The target, a type II toxin-antitoxin system VapC family toxin from a Candidatus Bathyarchaeota archaeon, posed a problem of mixed chemistry. Its largely helical site placed aromatic and aliphatic side chains among acidic and basic ones, so a binder had to cover nonpolar surface while accommodating charges of both signs. The binder was a 122-residue nanobody. All structures were computed, and every binding outcome was inferred from them rather than measured.

Target sequence: MDAMRLVDADILSYALFRKHDAHPYCWPLLQNAIHGRISVAIATVSMLEAYHALVEDYMVERDEAFRKLDALARSRRIKFLPMTIDIARKAIEVAKIHEVRSFDANLVASAETNGISVIMSNDKHVARLCRERGLILENPIPEEVTKKMRL

Starting nanobody sequence: QVQLQESGGGLVQAGGSLRLSCAKSGRSDGINIMGWFRQAPGKEREFVAAIVLRFGVTNYADSVKGRFTILRDKGMNTAYLQMNSLEPEDTAVYYCAAREKVRGFGRRKYFWGQGTQVTVSS

Modelled complex:
Amino acid sequence: MDAMRLVDADILSYALFRKHDAHPYCWPLLQNAIHGRISVAIATVSMLEAYHALVEDYMVERDEAFRKLDALARSRRIKFLPMTIDIARKAIEVAKIHEVRSFDANLVASAETNGISVIMSNDKHVARLCRERGLILENPIPEEVTKKMRL
Amino acid sequence: QVQLQESGGGLVQAGGSLRLSCAKSGRSDGINIMGWFRQAPGKEREFVAAIVLRFGVTNYADSVKGRFTILRDKGMNTAYLQMNSLEPEDTAVYYCAAREKVRGFGRRKYFWGQGTQVTVSS
Repeated sequence: MDAMRLVDADILSYALFRKHDAHPYCWPLLQNAIHGRISVAIATVSMLEAYHALVEDYMVERDEAFRKLDALARSRRIKFLPMTIDIARKAIEVAKIHEVRSFDANLVASAETNGISVIMSNDKHVARLCRERGLILENPIPEEVTKKMRL
Repeated sequence: QVQLQESGGGLVQAGGSLRLSCAKSGRSDGINIMGWFRQAPGKEREFVAAIVLRFGVTNYADSVKGRFTILRDKGMNTAYLQMNSLEPEDTAVYYCAAREKVRGFGRRKYFWGQGTQVTVSS
């Protein structure tokens, strides 16, 4: 069964930044999505968050970050989820109820509105939100690597 | 609170070299980038160099490329600026800067040292 997965911005940024410890685990996932081997959705806001992380947190050159994300945006196999007022209203409610950041709430609201039950993320706040909302959290990054990332 | 302590400034003749150091301390776990800015008398503070502490990615102002090198220690608590082929135009107060990882679209917030004087004589 090839259930669709909503991929969080952190996974995208790791996949697109070659020097990241998590790159070897996130890049193959993104390649498989581009080639249709796994079903992936990406919220359009998460594309913007990934750009910001690449440029601001990893100091990737702006033209390089643009080129990588623009190429991803042209994928015919990835489902890009637009921001709608209904998603925004739901995200605001989720953020209020669970006392979480608006971007985490938006990810969950996007999944729920689009009938997606699996979110891929390395974020512990997203993991908690998934548990509270009855969604499945998948992390493609091995635990030993995530421990190294925290050091 | 993040505290930054610079050292290594001084007087040097043109063509000479200096190495600046900046140690971070206090609540510094969230700092992911360290760097250097400089301010000459009567001029605005300008960017010199920065390094992403975990990954070693560097960026330099055009005016110092090939002459200056930013480095960090193994423990990622100290950044160094190796300044070679110094010119009188490099004379300035050099400020260490540190920046926390930015989440979402938040404003960048810099933490600053008190500065160290570098004077390059002819």

Residues were numbered sequentially along each chain, without an antibody numbering scheme. Each variant was made from the best design so far, termed the baseline, and compared with it.

Following p.Arg54Thr in CDR2, the complex showed impaired predicted binding. The arginine had formed a salt bridge with target Asp21, hydrogen-bonded to the backbone of target Lys148 and rested against target Met149. Threonine, short and uncharged, only grazed target Leu151 and presumably could not reach the former partners.

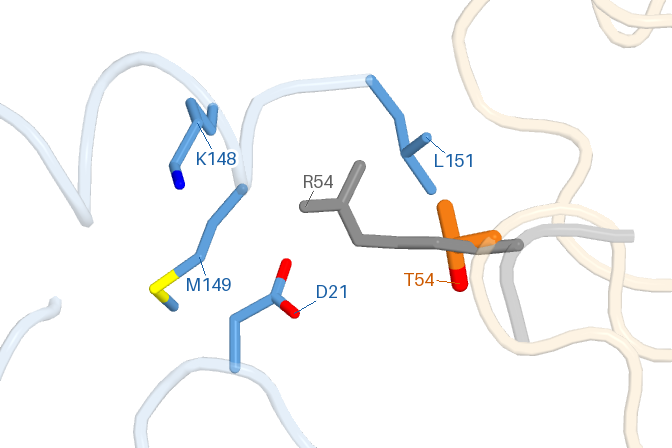
The p.Arg54Thr site, with the old side chain in gray, the new one in orange and target Asp21, Lys148, Met149 and Leu151 in blue. The close-ups each come from a single predicted structure, whose polar contacts are dashed; the description keeps to bonds found in a majority of the models.

With p.Phe55Ala in place, the modelled binder appeared to underperform the baseline. This CDR2 phenylalanine had lain against target Phe17, Lys19, His20 and Tyr58, of which alanine retained only Phe17. A methyl group probably left much of that surface uncovered.

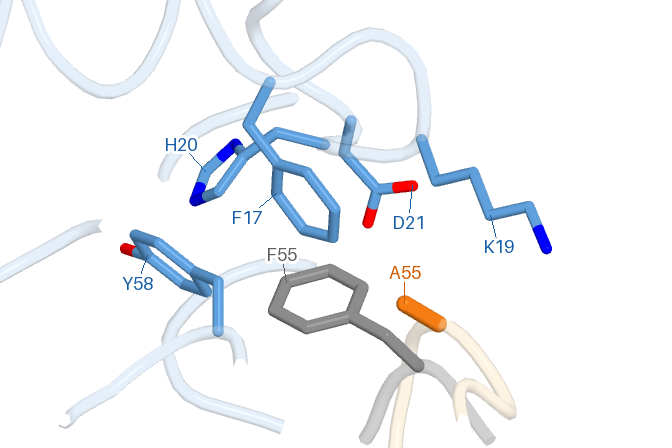
Close-up of p.Phe55Ala with target Phe17, Lys19, His20 and Tyr58.

The CDR3 replacement p.Gly104Leu amounted to a roughly neutral change in predicted binding. The glycine backbone had hydrogen-bonded to target His52. Leucine instead contacted target Glu49, His52 and Phe103, while the backbone of binder Val102 took up a bond to His52. Binder Phe105 lost contact with target Leu48, so gains and losses may have cancelled. Glycine was retained.

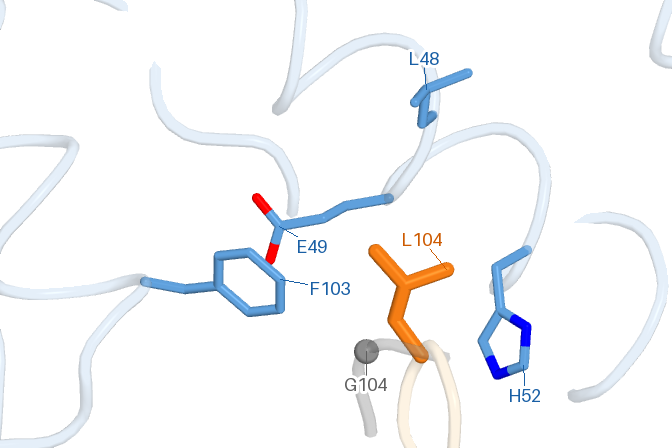
Close-up of p.Gly104Leu with target Leu48, Glu49, His52 and Phe103.

The computed effect of p.Ala50Tyr on binding was strongly unfavorable. The small CDR2 alanine had sat against target Met59. The variant could not be placed reliably on the target, so its contacts were unknown, and crowding by the larger ring remained only a plausible explanation.

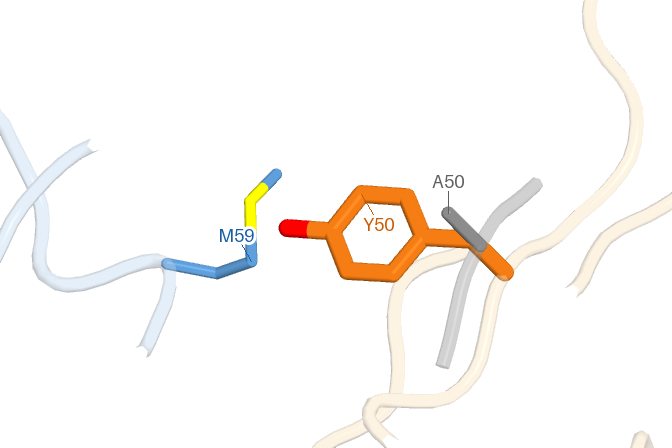
Close-up of p.Ala50Tyr with target Met59.

The p.Arg54Gln variant was expected to bind the target more weakly than the baseline. Glutamine merely brushed target Asp21, Lys148 and Met149, preserving neither the salt bridge nor the backbone hydrogen bond of arginine. A fairly long polar side chain was apparently insufficient without a firm interaction.

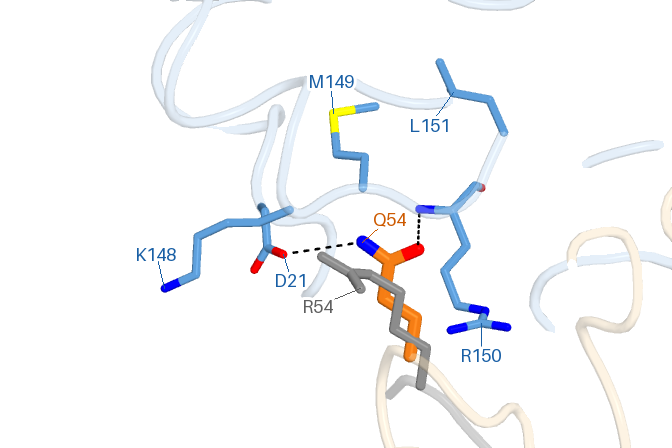
Close-up of p.Arg54Gln with target Asp21, Lys148 and Met149.

With p.Arg99Tyr in CDR3, the predicted affinity for the target fell. Arginine had donated a hydrogen bond to the backbone of target Glu56, whereas tyrosine found no consistent partner. A flexible cation probably suited this acidic stretch better than a rigid ring. A new contact between binder Phe105 and target Val45 did not compensate.

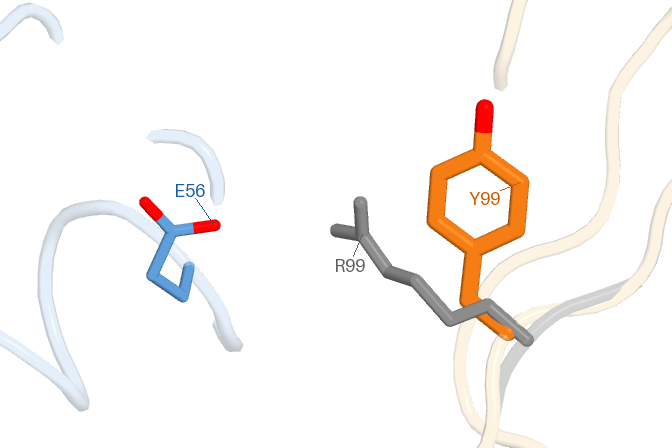
Close-up of p.Arg99Tyr with target Glu56.

Following p.Phe105Tyr, the complex showed essentially unchanged predicted binding. The CDR3 ring stayed against target Leu48, His52 and Phe103 and also reached target Glu49. The added hydroxyl formed no hydrogen bond to the target, which suggested that the shared ring did the work. The replacement was not carried forward.

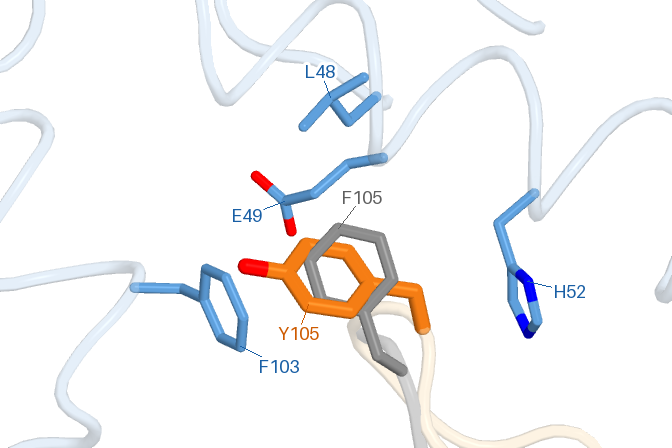
Close-up of p.Phe105Tyr with target Leu48, Glu49, His52 and Phe103.

With p.Phe55Tyr in place, the binder was predicted to outbind the baseline. Tyrosine preserved the ring contacts with target Phe17, Lys19, His20 and Tyr58 and extended to target Asp21, hydrogen-bonding to its backbone and side chain. Here the hydroxyl apparently found polar partners at the edge of the surface that the ring covered. This variant became the baseline.

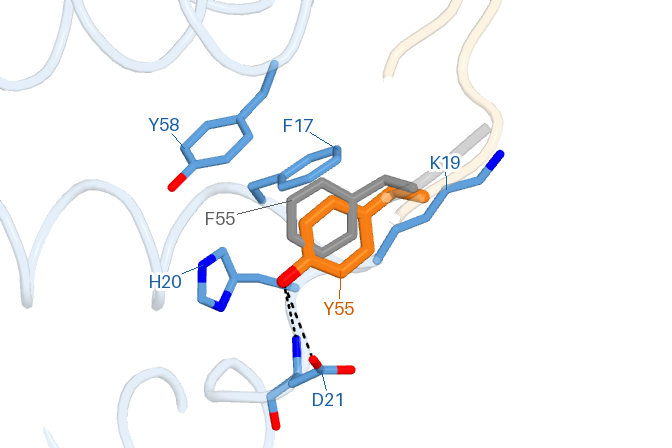
Close-up of p.Phe55Tyr with target Phe17, Lys19, His20, Asp21 and Tyr58.

The charge reversal p.Arg108Glu represented a downgrade to predicted binding. This CDR3 arginine, paired with target Glu56 in the starting design, formed a salt bridge with target Asp57 in the baseline. Glutamate held no stable contact, consistent with repulsion from those acids. Binder Tyr55 also lost its interactions with target Asp21.

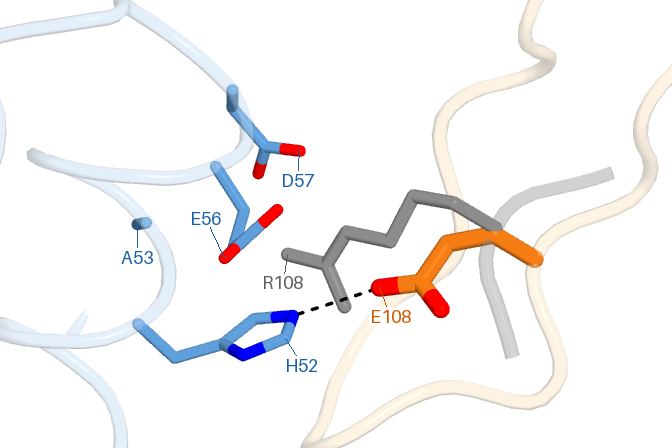
Close-up of p.Arg108Glu with target His52, Glu56 and Asp57.

For p.Ile33Tyr in CDR1, the modelled effect on binding was highly unfavorable. Isoleucine had contacted target Asp57 and Met59, and tyrosine kept only Met59. Binder Tyr55 also lost its packing and side-chain hydrogen bond with target Asp21. The bulkier residue may have disturbed the seating of the neighboring loop.

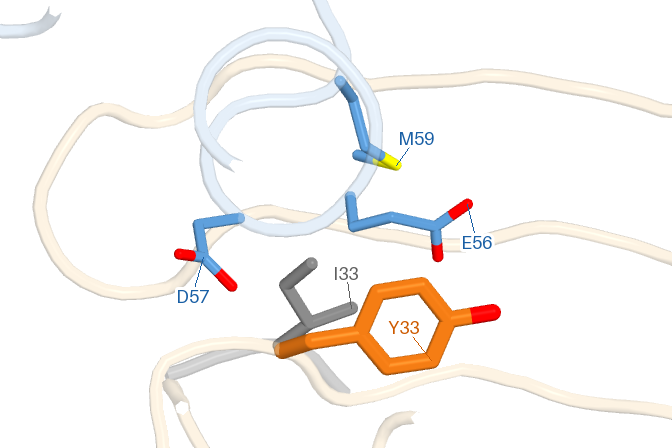
Close-up of p.Ile33Tyr with target Glu56, Asp57 and Met59.

The p.Val102Gly variant was expected to bind the target more tightly than the baseline. Valine had made only glancing contact with target Asp57, whereas glycine hydrogen-bonded to that residue through its own backbone. Removing the branched side chain probably let CDR3 adopt the necessary geometry. The replacement joined p.Phe55Tyr in the baseline.

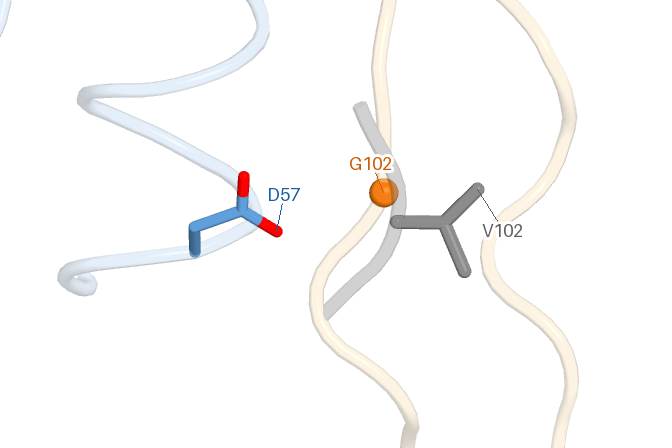
Close-up of p.Val102Gly with target Asp57.

With p.Tyr55Ile, the computed affinity fell sharply. Tyrosine had spanned target Phe17, Lys19, His20, Asp21 and Tyr58 and bonded to the Asp21 backbone, but isoleucine reached only Phe17. Among other shifts, binder Val57 lost target Phe17 and binder Gly102 lost its bond to target Asp57. A branched aliphatic group apparently could not substitute for the flat, hydroxyl-bearing ring.

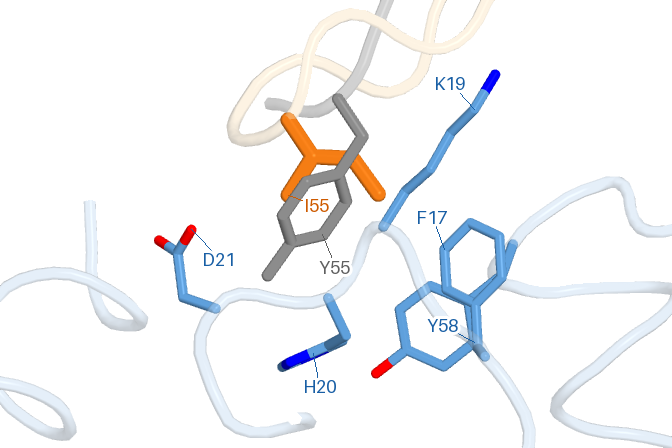
Close-up of p.Tyr55Ile with target Phe17, Lys19, His20, Asp21 and Tyr58.

Following p.Val57Ile in CDR2, the modelled complex showed impaired binding. Isoleucine kept the contacts of valine with target Phe17 and Met59 and added target Lys19. The contacts did not explain the decline.

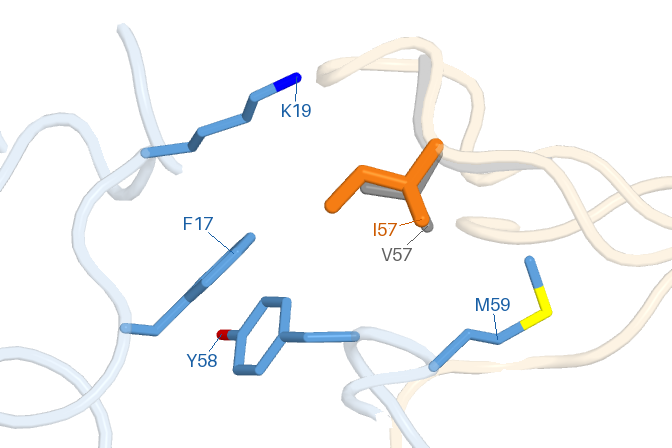
Close-up of p.Val57Ile with target Phe17, Lys19 and Met59.

With p.Phe105Tyr in place on the updated baseline, the binder appeared to match it in predicted binding. Phenylalanine had contacted target Val45, Leu48, Glu49 and His52. Tyrosine kept Leu48 and Glu49 and hydrogen-bonded to the Val45 backbone, but gave up packing against Val45 and His52. The exchange seemed roughly even, and phenylalanine was retained.

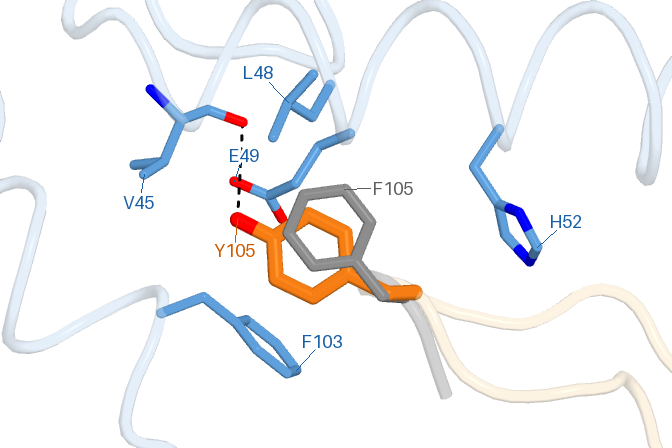
Close-up of p.Phe105Tyr with target Val45, Leu48, Glu49 and His52.

The replacement p.Tyr55Leu amounted to a large downgrade to predicted binding. Leucine touched target Phe17 and Tyr58 but not target Lys19, His20 or Asp21, and it had no hydroxyl for hydrogen bonding. Binder Arg54 also disengaged from target Lys148. Hydrophobicity alone therefore seemed inadequate at this position.

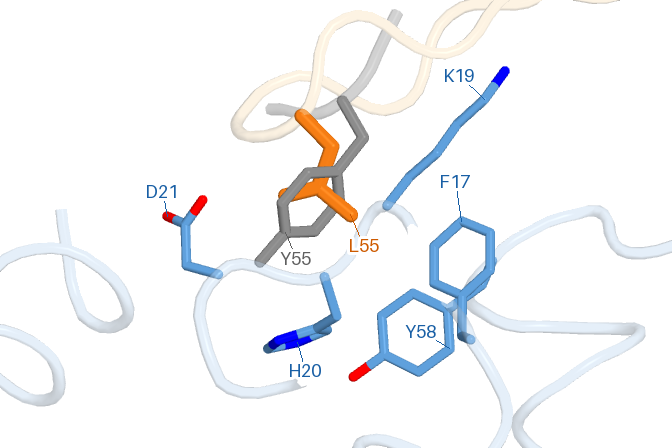
Close-up of p.Tyr55Leu with target Phe17, Lys19, His20, Asp21 and Tyr58.

The computed effect of p.Gly106Glu on binding was favorable. This CDR3 glycine had only skimmed target His52. Glutamate lay against target Arg101 and Phe103 and formed a salt bridge with that arginine, plausibly offsetting its proximity to the similarly charged binder Arg103. Binder Arg103 itself gained contact with target His125 and lost a salt bridge with target Asp8. The replacement was added to the baseline.

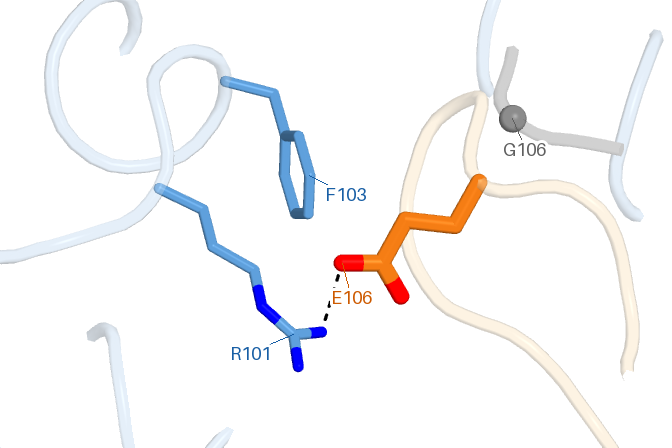
Close-up of p.Gly106Glu with target Arg101 and Phe103.

The p.Arg54Tyr variant was expected to bind about as tightly as the baseline. Tyrosine exchanged the salt bridge with target Asp21 for a hydrogen bond and contacted target Arg150 instead of Lys148. Binder Tyr55 gained a bond to the backbone of target Arg150, and binder Lys101 gained a salt bridge with target Asp57 and contact with target Tyr58, while binder Glu106 lost packing against target Arg101. These adjustments may have balanced the loss of charge. Arginine was retained.

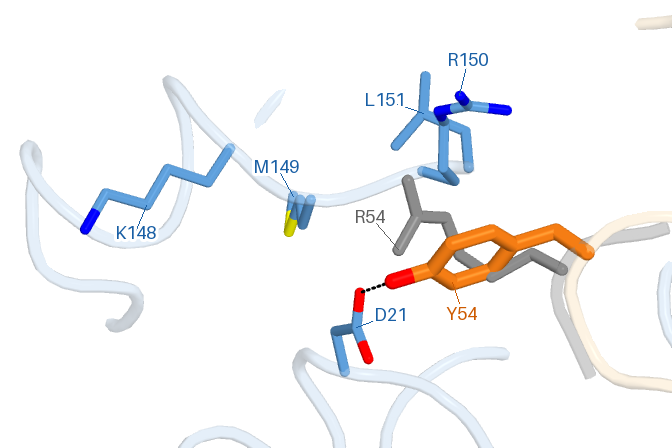
Close-up of p.Arg54Tyr with target Asp21, Lys148 and Arg150.

With p.Tyr55Leu, this time on the baseline containing Glu106, the predicted affinity again fell steeply. Leucine reached target Phe17, His20 and Tyr58 but still missed Lys19 and Asp21. Binder Phe105 gained contact with target Phe103, while binder Ile33, Val57 and Arg103 lost contact with target Asp57, Phe17 and Phe103, respectively. The spread of these losses suggested that the tyrosine helped position the wider interface.

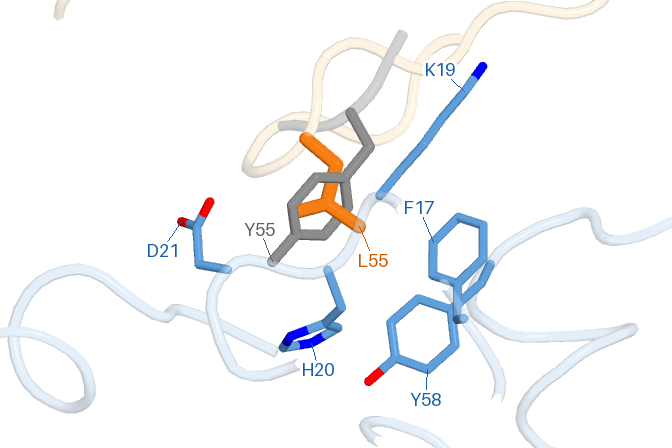
Close-up of p.Tyr55Leu with target Phe17, Lys19, His20, Asp21 and Tyr58.

The best design overall carried p.Phe55Tyr, p.Val102Gly and p.Gly106Glu. It was predicted to bind far better than the starting nanobody, and its interface was modelled with confidence.

Final nanobody sequence: QVQLQESGGGLVQAGGSLRLSCAKSGRSDGINIMGWFRQAPGKEREFVAAIVLRYGVTNYADSVKGRFTILRDKGMNTAYLQMNSLEPEDTAVYYCAAREKGRGFERRKYFWGQGTQVTVSS

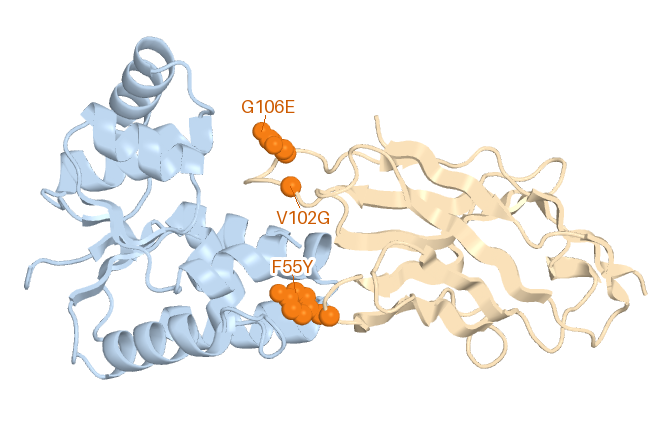
The whole final complex, with the target in pale blue, the binder in pale orange and the side chains that differ from the start as orange spheres.

Taken together, the predictions favored an aromatic anchor at binder position 55, preferably tyrosine, which covered target Phe17, Lys19, His20 and Tyr58 and bonded to the backbone of target Asp21. Binder position 54 was best served by a residue that firmly engaged the same aspartate, as arginine and tyrosine did. Around target Met59, the models preferred the existing aliphatic set of binder Ile33, Ala50 and Val57.

In CDR3, the predictions favored charges matched to their local surroundings: binder Arg99 and Arg108 opposite target Glu56 and Asp57, and binder Glu106 opposite target Arg101. Binder Arg103 formed salt bridges with target Asp104 and Asp123 in the final model, although no variant tested its contribution. Glycine was preferred to valine at binder position 102, where the backbone bonded to target Asp57. Either phenylalanine or tyrosine served at binder position 105, against target Leu48 and Glu49.

The changes to avoid, according to the predictions, were chiefly isoleucine or leucine in place of binder Tyr55 and tyrosine at binder positions 33 or 50. Also disfavored in the binder were alanine at 55, threonine or glutamine at 54, isoleucine at 57, tyrosine at 99 and glutamate at 108. Added contact alone did not improve predicted binding, whereas each retained replacement supplied a new hydrogen bond or salt bridge.